Substitutions in a nanobody against the UPF0102 protein CLOHIR_01188

The target was the UPF0102 protein CLOHIR_01188 from Clostridia.

Target sequence: MNNVEKGKIGEDIALEFLKKKGATIKERNFRGRFGEIDIIAFFNTTEIVFIEVKSRSSCRYGFPAEAVGKSKQNKIRKTAEEYIMKNNLHRVSIRFDVVEIYMNDKKIRHIVNAF

Starting nanobody, numbered sequentially along its chain: EVQLQASGGGLVQAGGSLRLSCAASRSNISSYITGWYRQAPGKQRELVASIGWSGVTYYPDSVKGRFAISRDNAENTVYLQMNSLKPEDTAVYYCNTFKNGGDGFWGQGTQVTVSS

Predicted structure:
């Protein structure tokens, strides 16, 4: 299974995991001027969550110290602002999460407010 | 609670320019997403420009390329530069801010009239 196939499977797993936790999925693979956001969801009527999905083979040697690098964090923040302004989302709070999928371990790590 | 003062409206000939100002007090404007809206008689209020806390801007197609929004953090002010004005840009212009998880705040409107 190549990395593109792992990424697509990982996103599908993350999406189902988020739905089971009560999320309403608003958009997948939103592309803006500054980057892309994998999943955009509401967990309640007033909180929008921008989610980066990381598909990995194993967590055998522990977890990375930082799930998303600062350059990518900045691109995600700018892309989220673009989404909010485009959709006129005035009264929602904003959260950035990471969902890590460990394919070989069949494990999901959900990092709330990752950045 | 942020307070907003919109100014800079007036009468201008078609093809001309105006600069609107939205001055904030009691809070830093950089903590908010700020938008300029307009409302012509008999029409609904519509967004014409917005700027986010990181400086990202958004424009609808009707004004893209003619209007520019900017923020001056030292002056605690958001500006709307309006160029190549057309009679259809005639409206009352309002600025509005909102903060992540908070209520929005509106400034008073400023009239822009573009004569042919």
């Amino acid at each position: 299974m190549n990395n593109v196939e792992k990424g697509k499977i990982g996103e599908d797993i993350a999406l189902e995991f988020l739905k089971k936790k009560g999320a309403t999925i608003k958009e997948r693979n939103f592309r803006g001027r500054f980057g892309e956001i994998d999943i955009i969801a509401f967990f309640n009527t007033t909180e929008i969550v921008f989610i980066e999905v990381k598909s990995r083979s194993s967590c055998r040697y522990g977890f990375p110290a930082e799930a998303v690098g600062k350059s990518k964090q900045n691109k995600i923040r700018k892309t989220a602002e673009e989404y909010i302004m485009k959709n006129n989302l005035h009264r929602v709070s904003i959260r950035f999460d990471v969902v890590e999928i460990y394919m070989n371990d069949k494990k999901i790590r959900h990092i709330v407010n990752a950045f | 609670e942020v307070q907003l003062q919109a100014s800079g409206g007036g009468l201008v000939q078609a093809g001309g320019s105006l600069r609107l100002s939205c001055a904030a007090s009691r809070s830093n404007i950089s903590s908010y997403i700020t938008g300029w809206y307009r409302q012509a008689p008999g029409k609904q209020r519509e967004l014409v420009a917005s700027i986010g806390w990181s400086g990202v801007t958004y424009y609808p197609d009707s004004v893209k390329g003619r209007f520019a929004i900017s923020r001056d953090n030292a002056e605690n002010t958001v500006y709307l530069q309006m160029n190549s004005l057309k009679p259809e840009d005639t409206a009352v212009y309002y600025c509005n801010t909102f903060k992540n998880g908070g209520d929005g705040f509106w400034g008073q409107g400023t009239q822009v009239t573009v004569s042919s």

Every structure and effect described here was predicted by computer, and none was confirmed by experiment.

The first design made the substitution S54N in CDR2, where the binder's Ser54 hydrogen-bonded to the target's Glu81 through both backbone and side chain. Following S54N, predicted binding was reduced, and the starting nanobody remained the incumbent. The variant could not be placed reliably, so it was only an inference that asparagine was too large here.

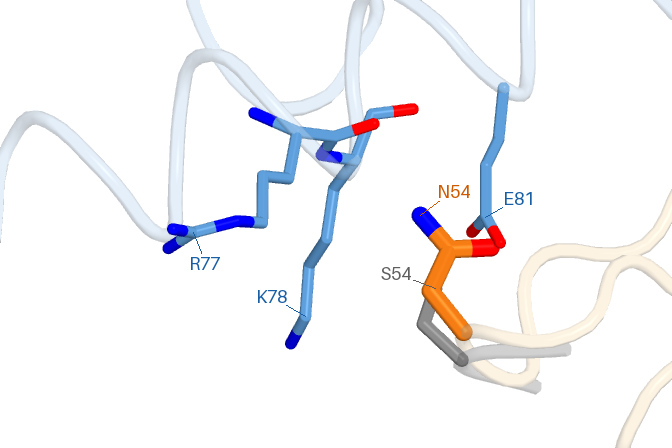
S54N laid onto the earlier pose near target Arg77, Lys78 and Glu81, with the old side chain gray, the new one orange and target residues blue. Here and below, any dashes link polar atoms that lie close in one sampled model; the discussion ignores those that don't recur across predictions.

D103E lengthened the CDR3 residue Asp103, which formed a salt bridge with the target's Arg91. It rendered the binder neither more nor less potent in the prediction and was set aside. Glu103 made no lasting contact, which suggested that the bridge contributed little.

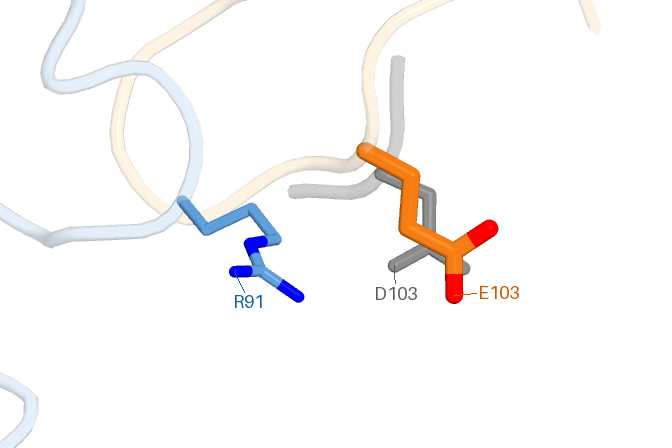
D103E beside target Arg91.

G104E replaced a CDR3 glycine that had no consistent contact with the target. Once it was introduced, the modelled interaction strengthened, and this design became the incumbent. Glu104 lay against the target's His90 and hydrogen-bonded to it, apparently outweighing the loss of a hydrogen bond between the binder's Trp53 and the target's Glu81.

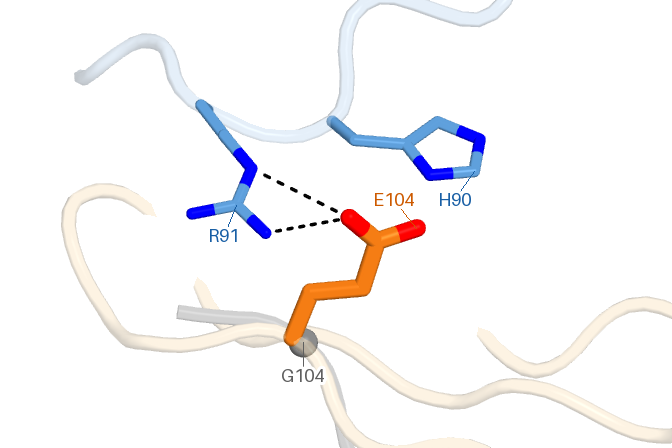
G104E with target His90 and Arg91.

F98L removed the aromatic ring of CDR3's Phe98, which rested on the target's Leu89 and His90. In our computational screen, it was predicted to weaken binding and was dropped. No dependable bound structure emerged, but leucine may have lacked the reach and flat face to cover this target loop.

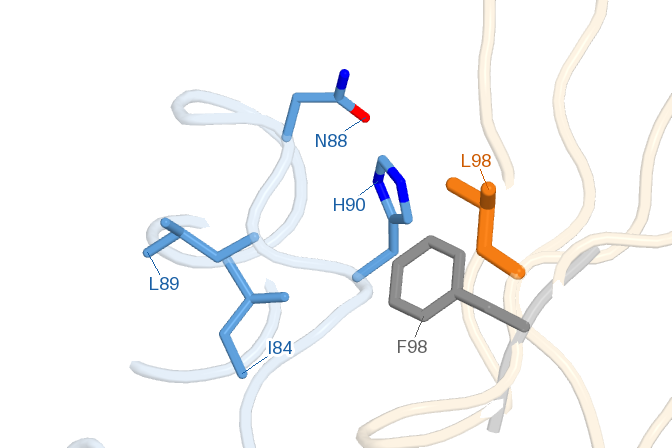
F98L among target Ile84, Asn88, Leu89 and His90.

N100L changed CDR3's Asn100, which touched the target's Ser93 and Ile94 and hydrogen-bonded to the backbone of the latter. Predicted binding with N100L improved, and the substitution was kept. Leu100 settled against the target's Ile84 and Ile94. Burying a nonpolar side chain against these isoleucines was probably worth more than the hydrogen bonds given up, including one from the binder's framework Tyr37 to the target's His90.

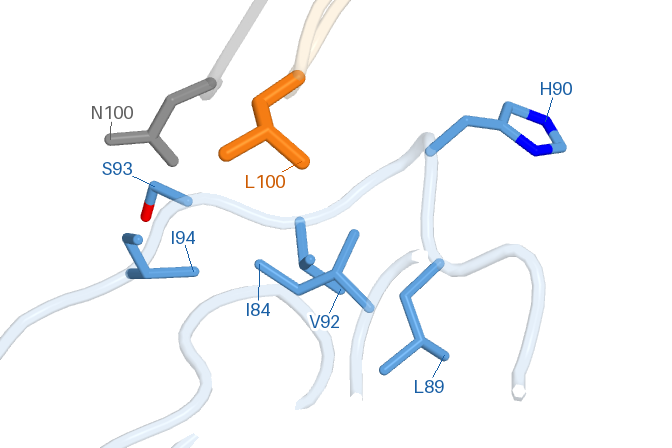
N100L with target Ile84, Ile94 and neighboring residues.

W53F altered CDR2's Trp53, whose side chain leaned on the target's Glu81 while its backbone hydrogen-bonded to the same residue. Given W53F, the binder was expected to bind far worse, so the incumbent stood. No trustworthy pose was available to explain why, although phenylalanine offers less surface and lacks tryptophan's hydrogen-bonding ring NH.

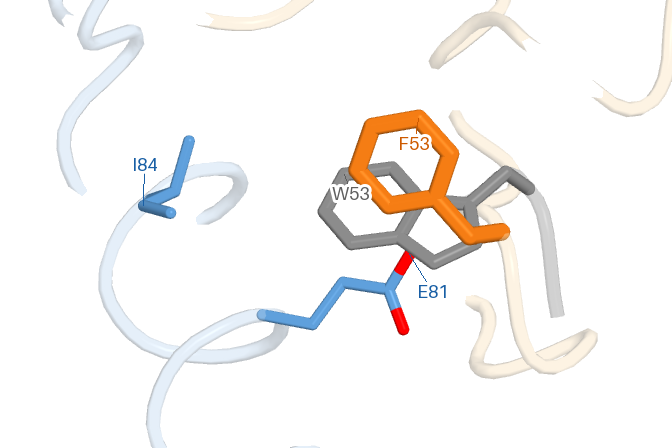
W53F near target Glu81 and Ile84.

The next design combined G101N and D103A in CDR3. Gly101 made backbone-to-backbone hydrogen bonds with the target's His90 and Val92, while Asp103 by now only grazed the target's Arg91. Following both substitutions, computed binding was reduced, and neither was kept. Asn101 retained the Val92 bond and touched the target's Ser93 but lost the His90 bond, and Ala103 made no stable contact. The blame could not be assigned to either alone.

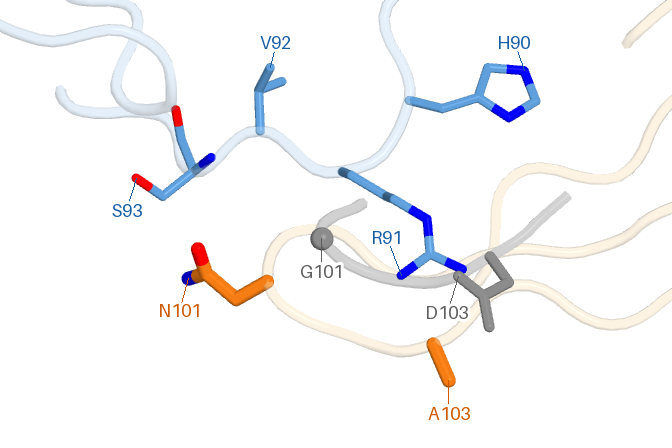
G101N and D103A along target His90, Arg91, Val92 and Ser93.

F98Y added a hydroxyl to the binder ring lying on the target's Leu89 and His90. It rendered the binder more potent in the prediction and was carried forward. Tyr98 preserved both contacts and hydrogen-bonded to the backbone of Leu89, so the gain probably came from adding a polar anchor without sacrificing packing.

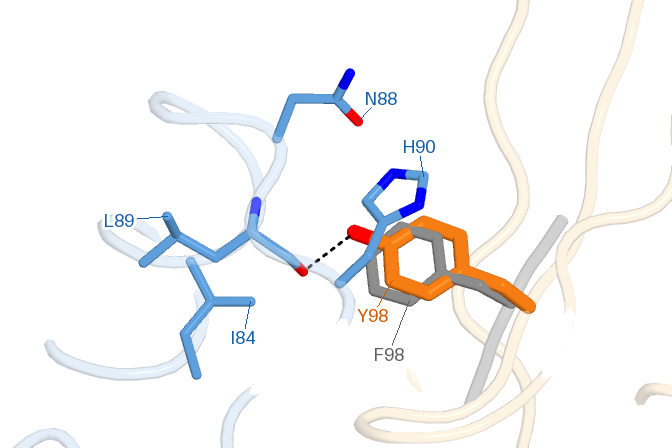
F98Y among target Ile84, Asn88, Leu89 and His90.

G52S gave a side chain to CDR2's Gly52, which only brushed Glu81 and Met85 on a target helix. Once it was introduced, the predicted interaction strengthened, giving a new incumbent. Ser52 fitted against both residues and hydrogen-bonded to Glu81, while the binder's Trp53 and Ser54 lost their backbone bonds to that glutamate. Serine seemed to fill a small gap and offer the carboxylate a well-placed donor.

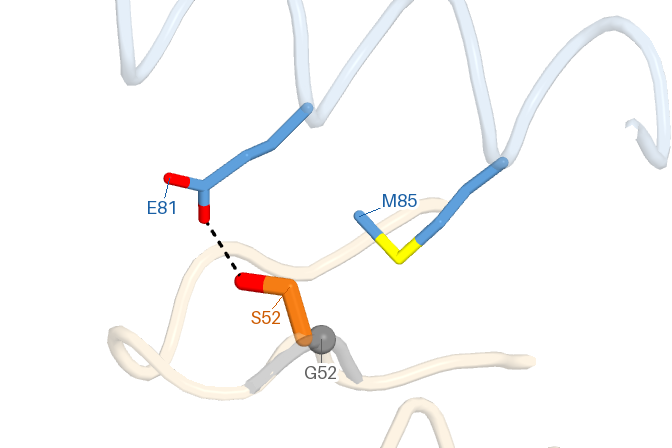
G52S facing target Glu81 and Met85.

Y98E put an acid in place of the binder's Tyr98, which covered the target's Leu89 and His90 and bonded to the Leu89 backbone. Modelled binding with Y98E worsened sharply, and tyrosine stayed. Glu98 touched and hydrogen-bonded to His90 but lost Leu89, and the binder's Glu104 no longer lay against His90. A carboxylate cannot donate a hydrogen bond as a hydroxyl can, and it probably suited the nonpolar leucine poorly.

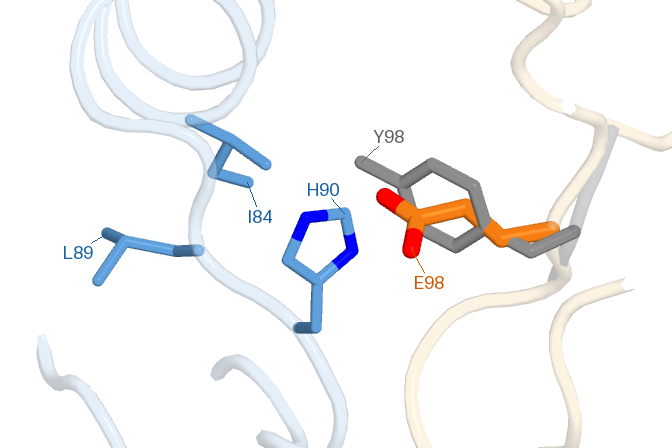
Y98E with target Ile84, Leu89 and His90.

W53F and Y98H were then made together. In the incumbent, Trp53 touched and hydrogen-bonded to the target's Glu81, and Tyr98 held the target's Leu89 and His90. Given this pair, the binder was expected to bind far worse, and the design was discarded. Phe53 hardly reached Glu81, while His98 touched and bonded to His90 alone. The binder's Val56, Gly101 and Glu104 also lost contacts. W53F had been very damaging by itself, so the cost of histidine remained unclear.

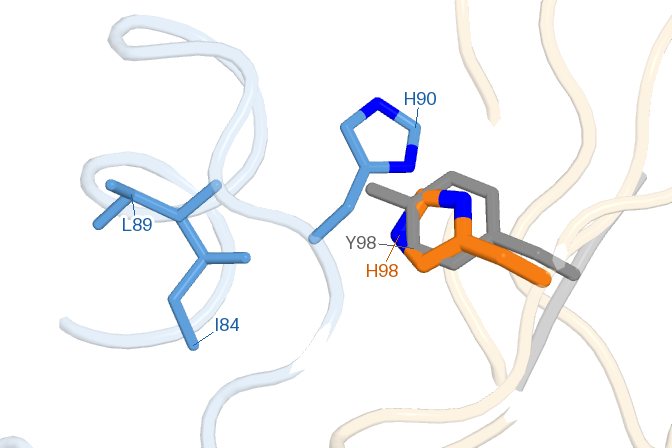
Y98H with target Ile84, Leu89 and His90.

Y98N exchanged the same tyrosine, with its hold on the target's Leu89 and His90, for a small amide. Following Y98N, predicted binding was reduced, leaving the incumbent in place. Asn98 reached only His90, and a new salt bridge from the binder's Glu104 to the target's Arg91 did not compensate. Losing Leu89 again looked costly.

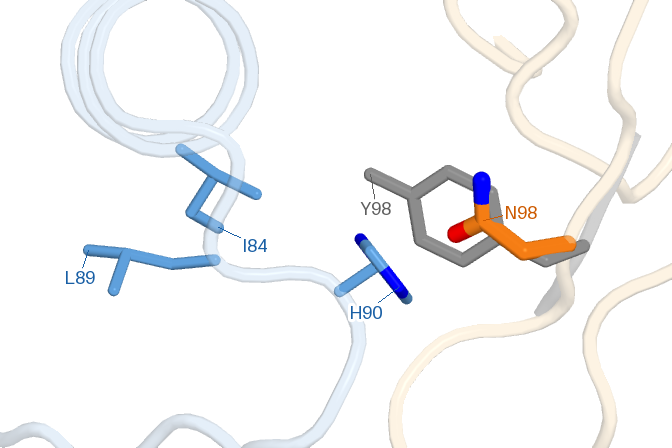
Y98N with target Ile84, Leu89 and His90.

G101R placed a long, charged side chain at the binder's Gly101, whose backbone bonded to that of the target's His90. It left the binder about as potent in the prediction and was not adopted. Arg101 lay along the target's Val92 and Ser93, and the binder's Leu100 gained backbone bonds to the target's Arg91 and Val92. These gains seemed to be offset by losing the His90 bond and the packing of the binder's Tyr98 against the target's Leu89.

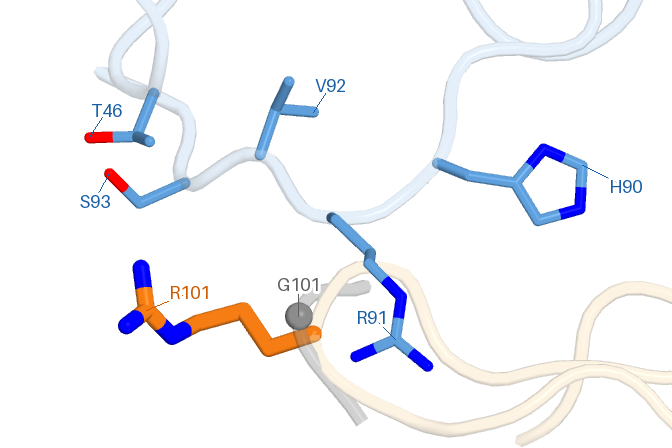
G101R near target Thr46, His90, Arg91, Val92 and Ser93.

S54W replaced the binder's Ser54, still hydrogen-bonded to the target's Glu81. Once it was introduced, the computed interaction weakened greatly, and serine was retained. As with asparagine, no reliable pose was found, but both results suggested that this site needed a small hydroxyl side chain.

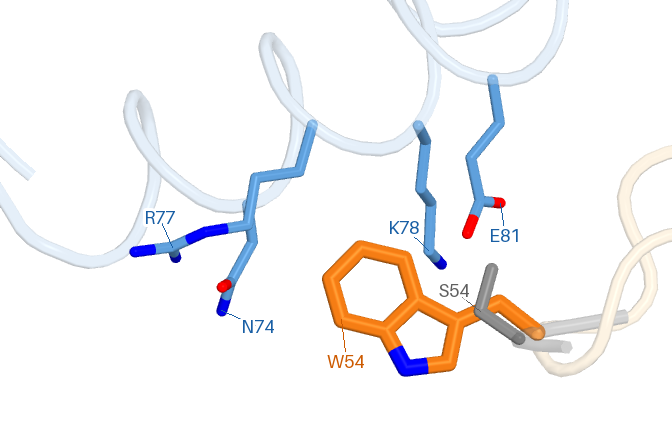
S54W near target Asn74, Arg77, Lys78 and Glu81.

Another design paired S50G with G101Q. Ser50 in CDR2 touched the target's Met85, and Gly101 had its backbone bond to the target's His90. In our computational screen, the pair was predicted to strengthen binding, and both entered the incumbent. Gly50 scarcely met Met85, Gln101 traded the His90 bond for packing against the target's Val92 and Ser93, and the binder's Leu100 gained a backbone bond to the target's Arg91. The binder's Val56, Tyr98 and Leu100 lost packing against the target's Phe34, Leu89 and Ile94, respectively. These mixed changes did not clearly explain the gain, and neither substitution was tested alone.

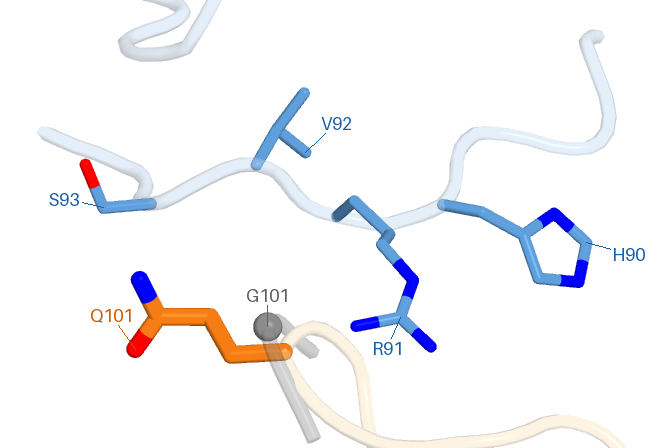
G101Q along target His90, Arg91, Val92 and Ser93.

S52F enlarged the binder's Ser52, which sat against the target's Glu81 and Met85 and hydrogen-bonded to the former. Predicted binding with S52F worsened greatly, and the incumbent was unchanged. Phe52 touched both residues and the target's Ile84 but made no hydrogen bond. Despite some new contacts elsewhere, the binder's Trp53 came off Glu81 and its Tyr98 lost the bond to the target's Leu89, suggesting that the bulky ring shifted both binder loops.

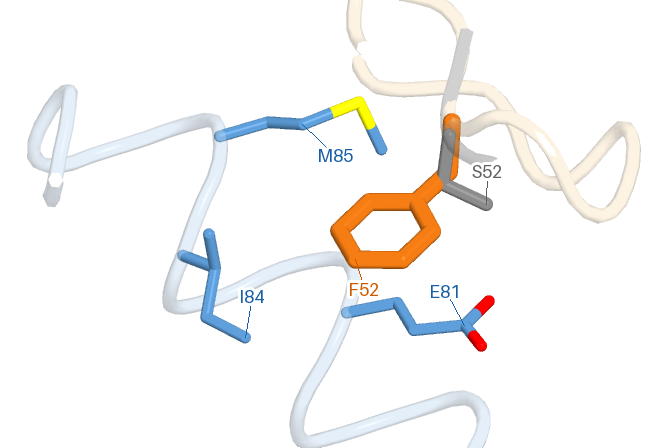
S52F facing target Glu81, Ile84 and Met85.

T57W changed CDR2's Thr57, which hydrogen-bonded to the target's Arg33 through backbone and side chain. Given T57W, the binder was expected to bind about the same, so threonine stayed. Trp57 kept the backbone bond and rested against Arg33, and the binder's Val56 regained the target's Phe34. The added packing apparently balanced the lost side-chain bond.

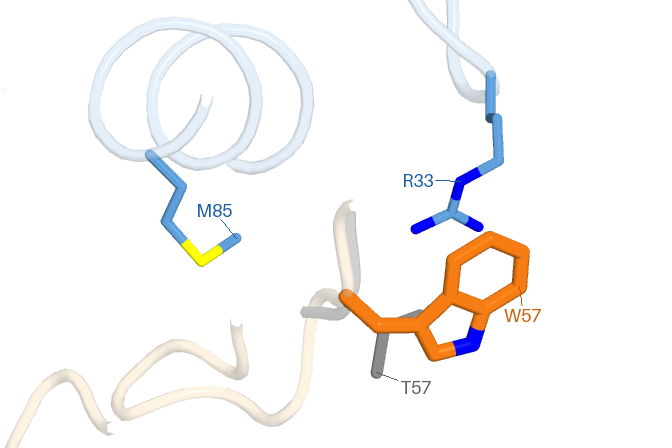
T57W near target Arg33 and Met85.

The best design carried S50G, G52S, F98Y, N100L, G101Q and G104E. It was predicted to bind far better than the starting nanobody, with a confidently modelled interface.

Final sequence: EVQLQASGGGLVQAGGSLRLSCAASRSNISSYITGWYRQAPGKQRELVAGISWSGVTYYPDSVKGRFAISRDNAENTVYLQMNSLKPEDTAVYYCNTYKLQGDEFWGQGTQVTVSS

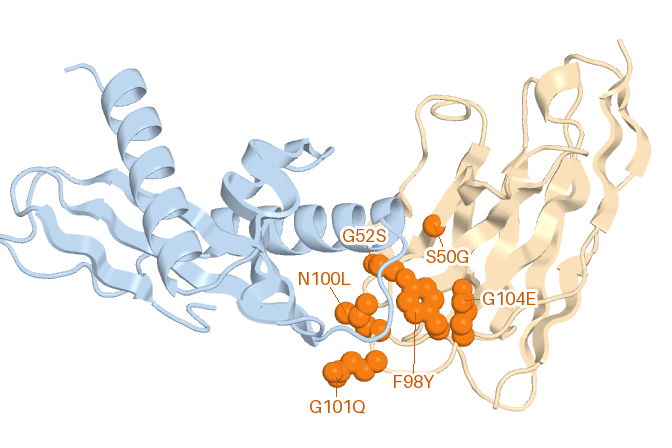
The whole final complex, with the target pale blue, the binder pale orange and the side chains that differ from the start as orange spheres.

Overall, the predictions favored a binder that gripped two neighboring parts of the target. Against the helix bearing Glu81 and Met85, they favored small hydroxyl side chains at binder positions 52 and 54, with tryptophan between them. Against the target's loop and strand from Leu89 to Ile94, they favored tyrosine at binder position 98 to combine ring packing with a bond to the target backbone, a nonpolar leucine at 100 to reach the target's Ile84, and glutamate at 104 to engage its His90. Glycine at 50 and glutamine at 101 were supported only as a pair, while positions 57 and 103 each tolerated a substitution without gain. The changes to avoid were a bulky ring at 52, larger side chains at 54, phenylalanine at 53, and nonaromatic side chains at 98, especially an acidic one.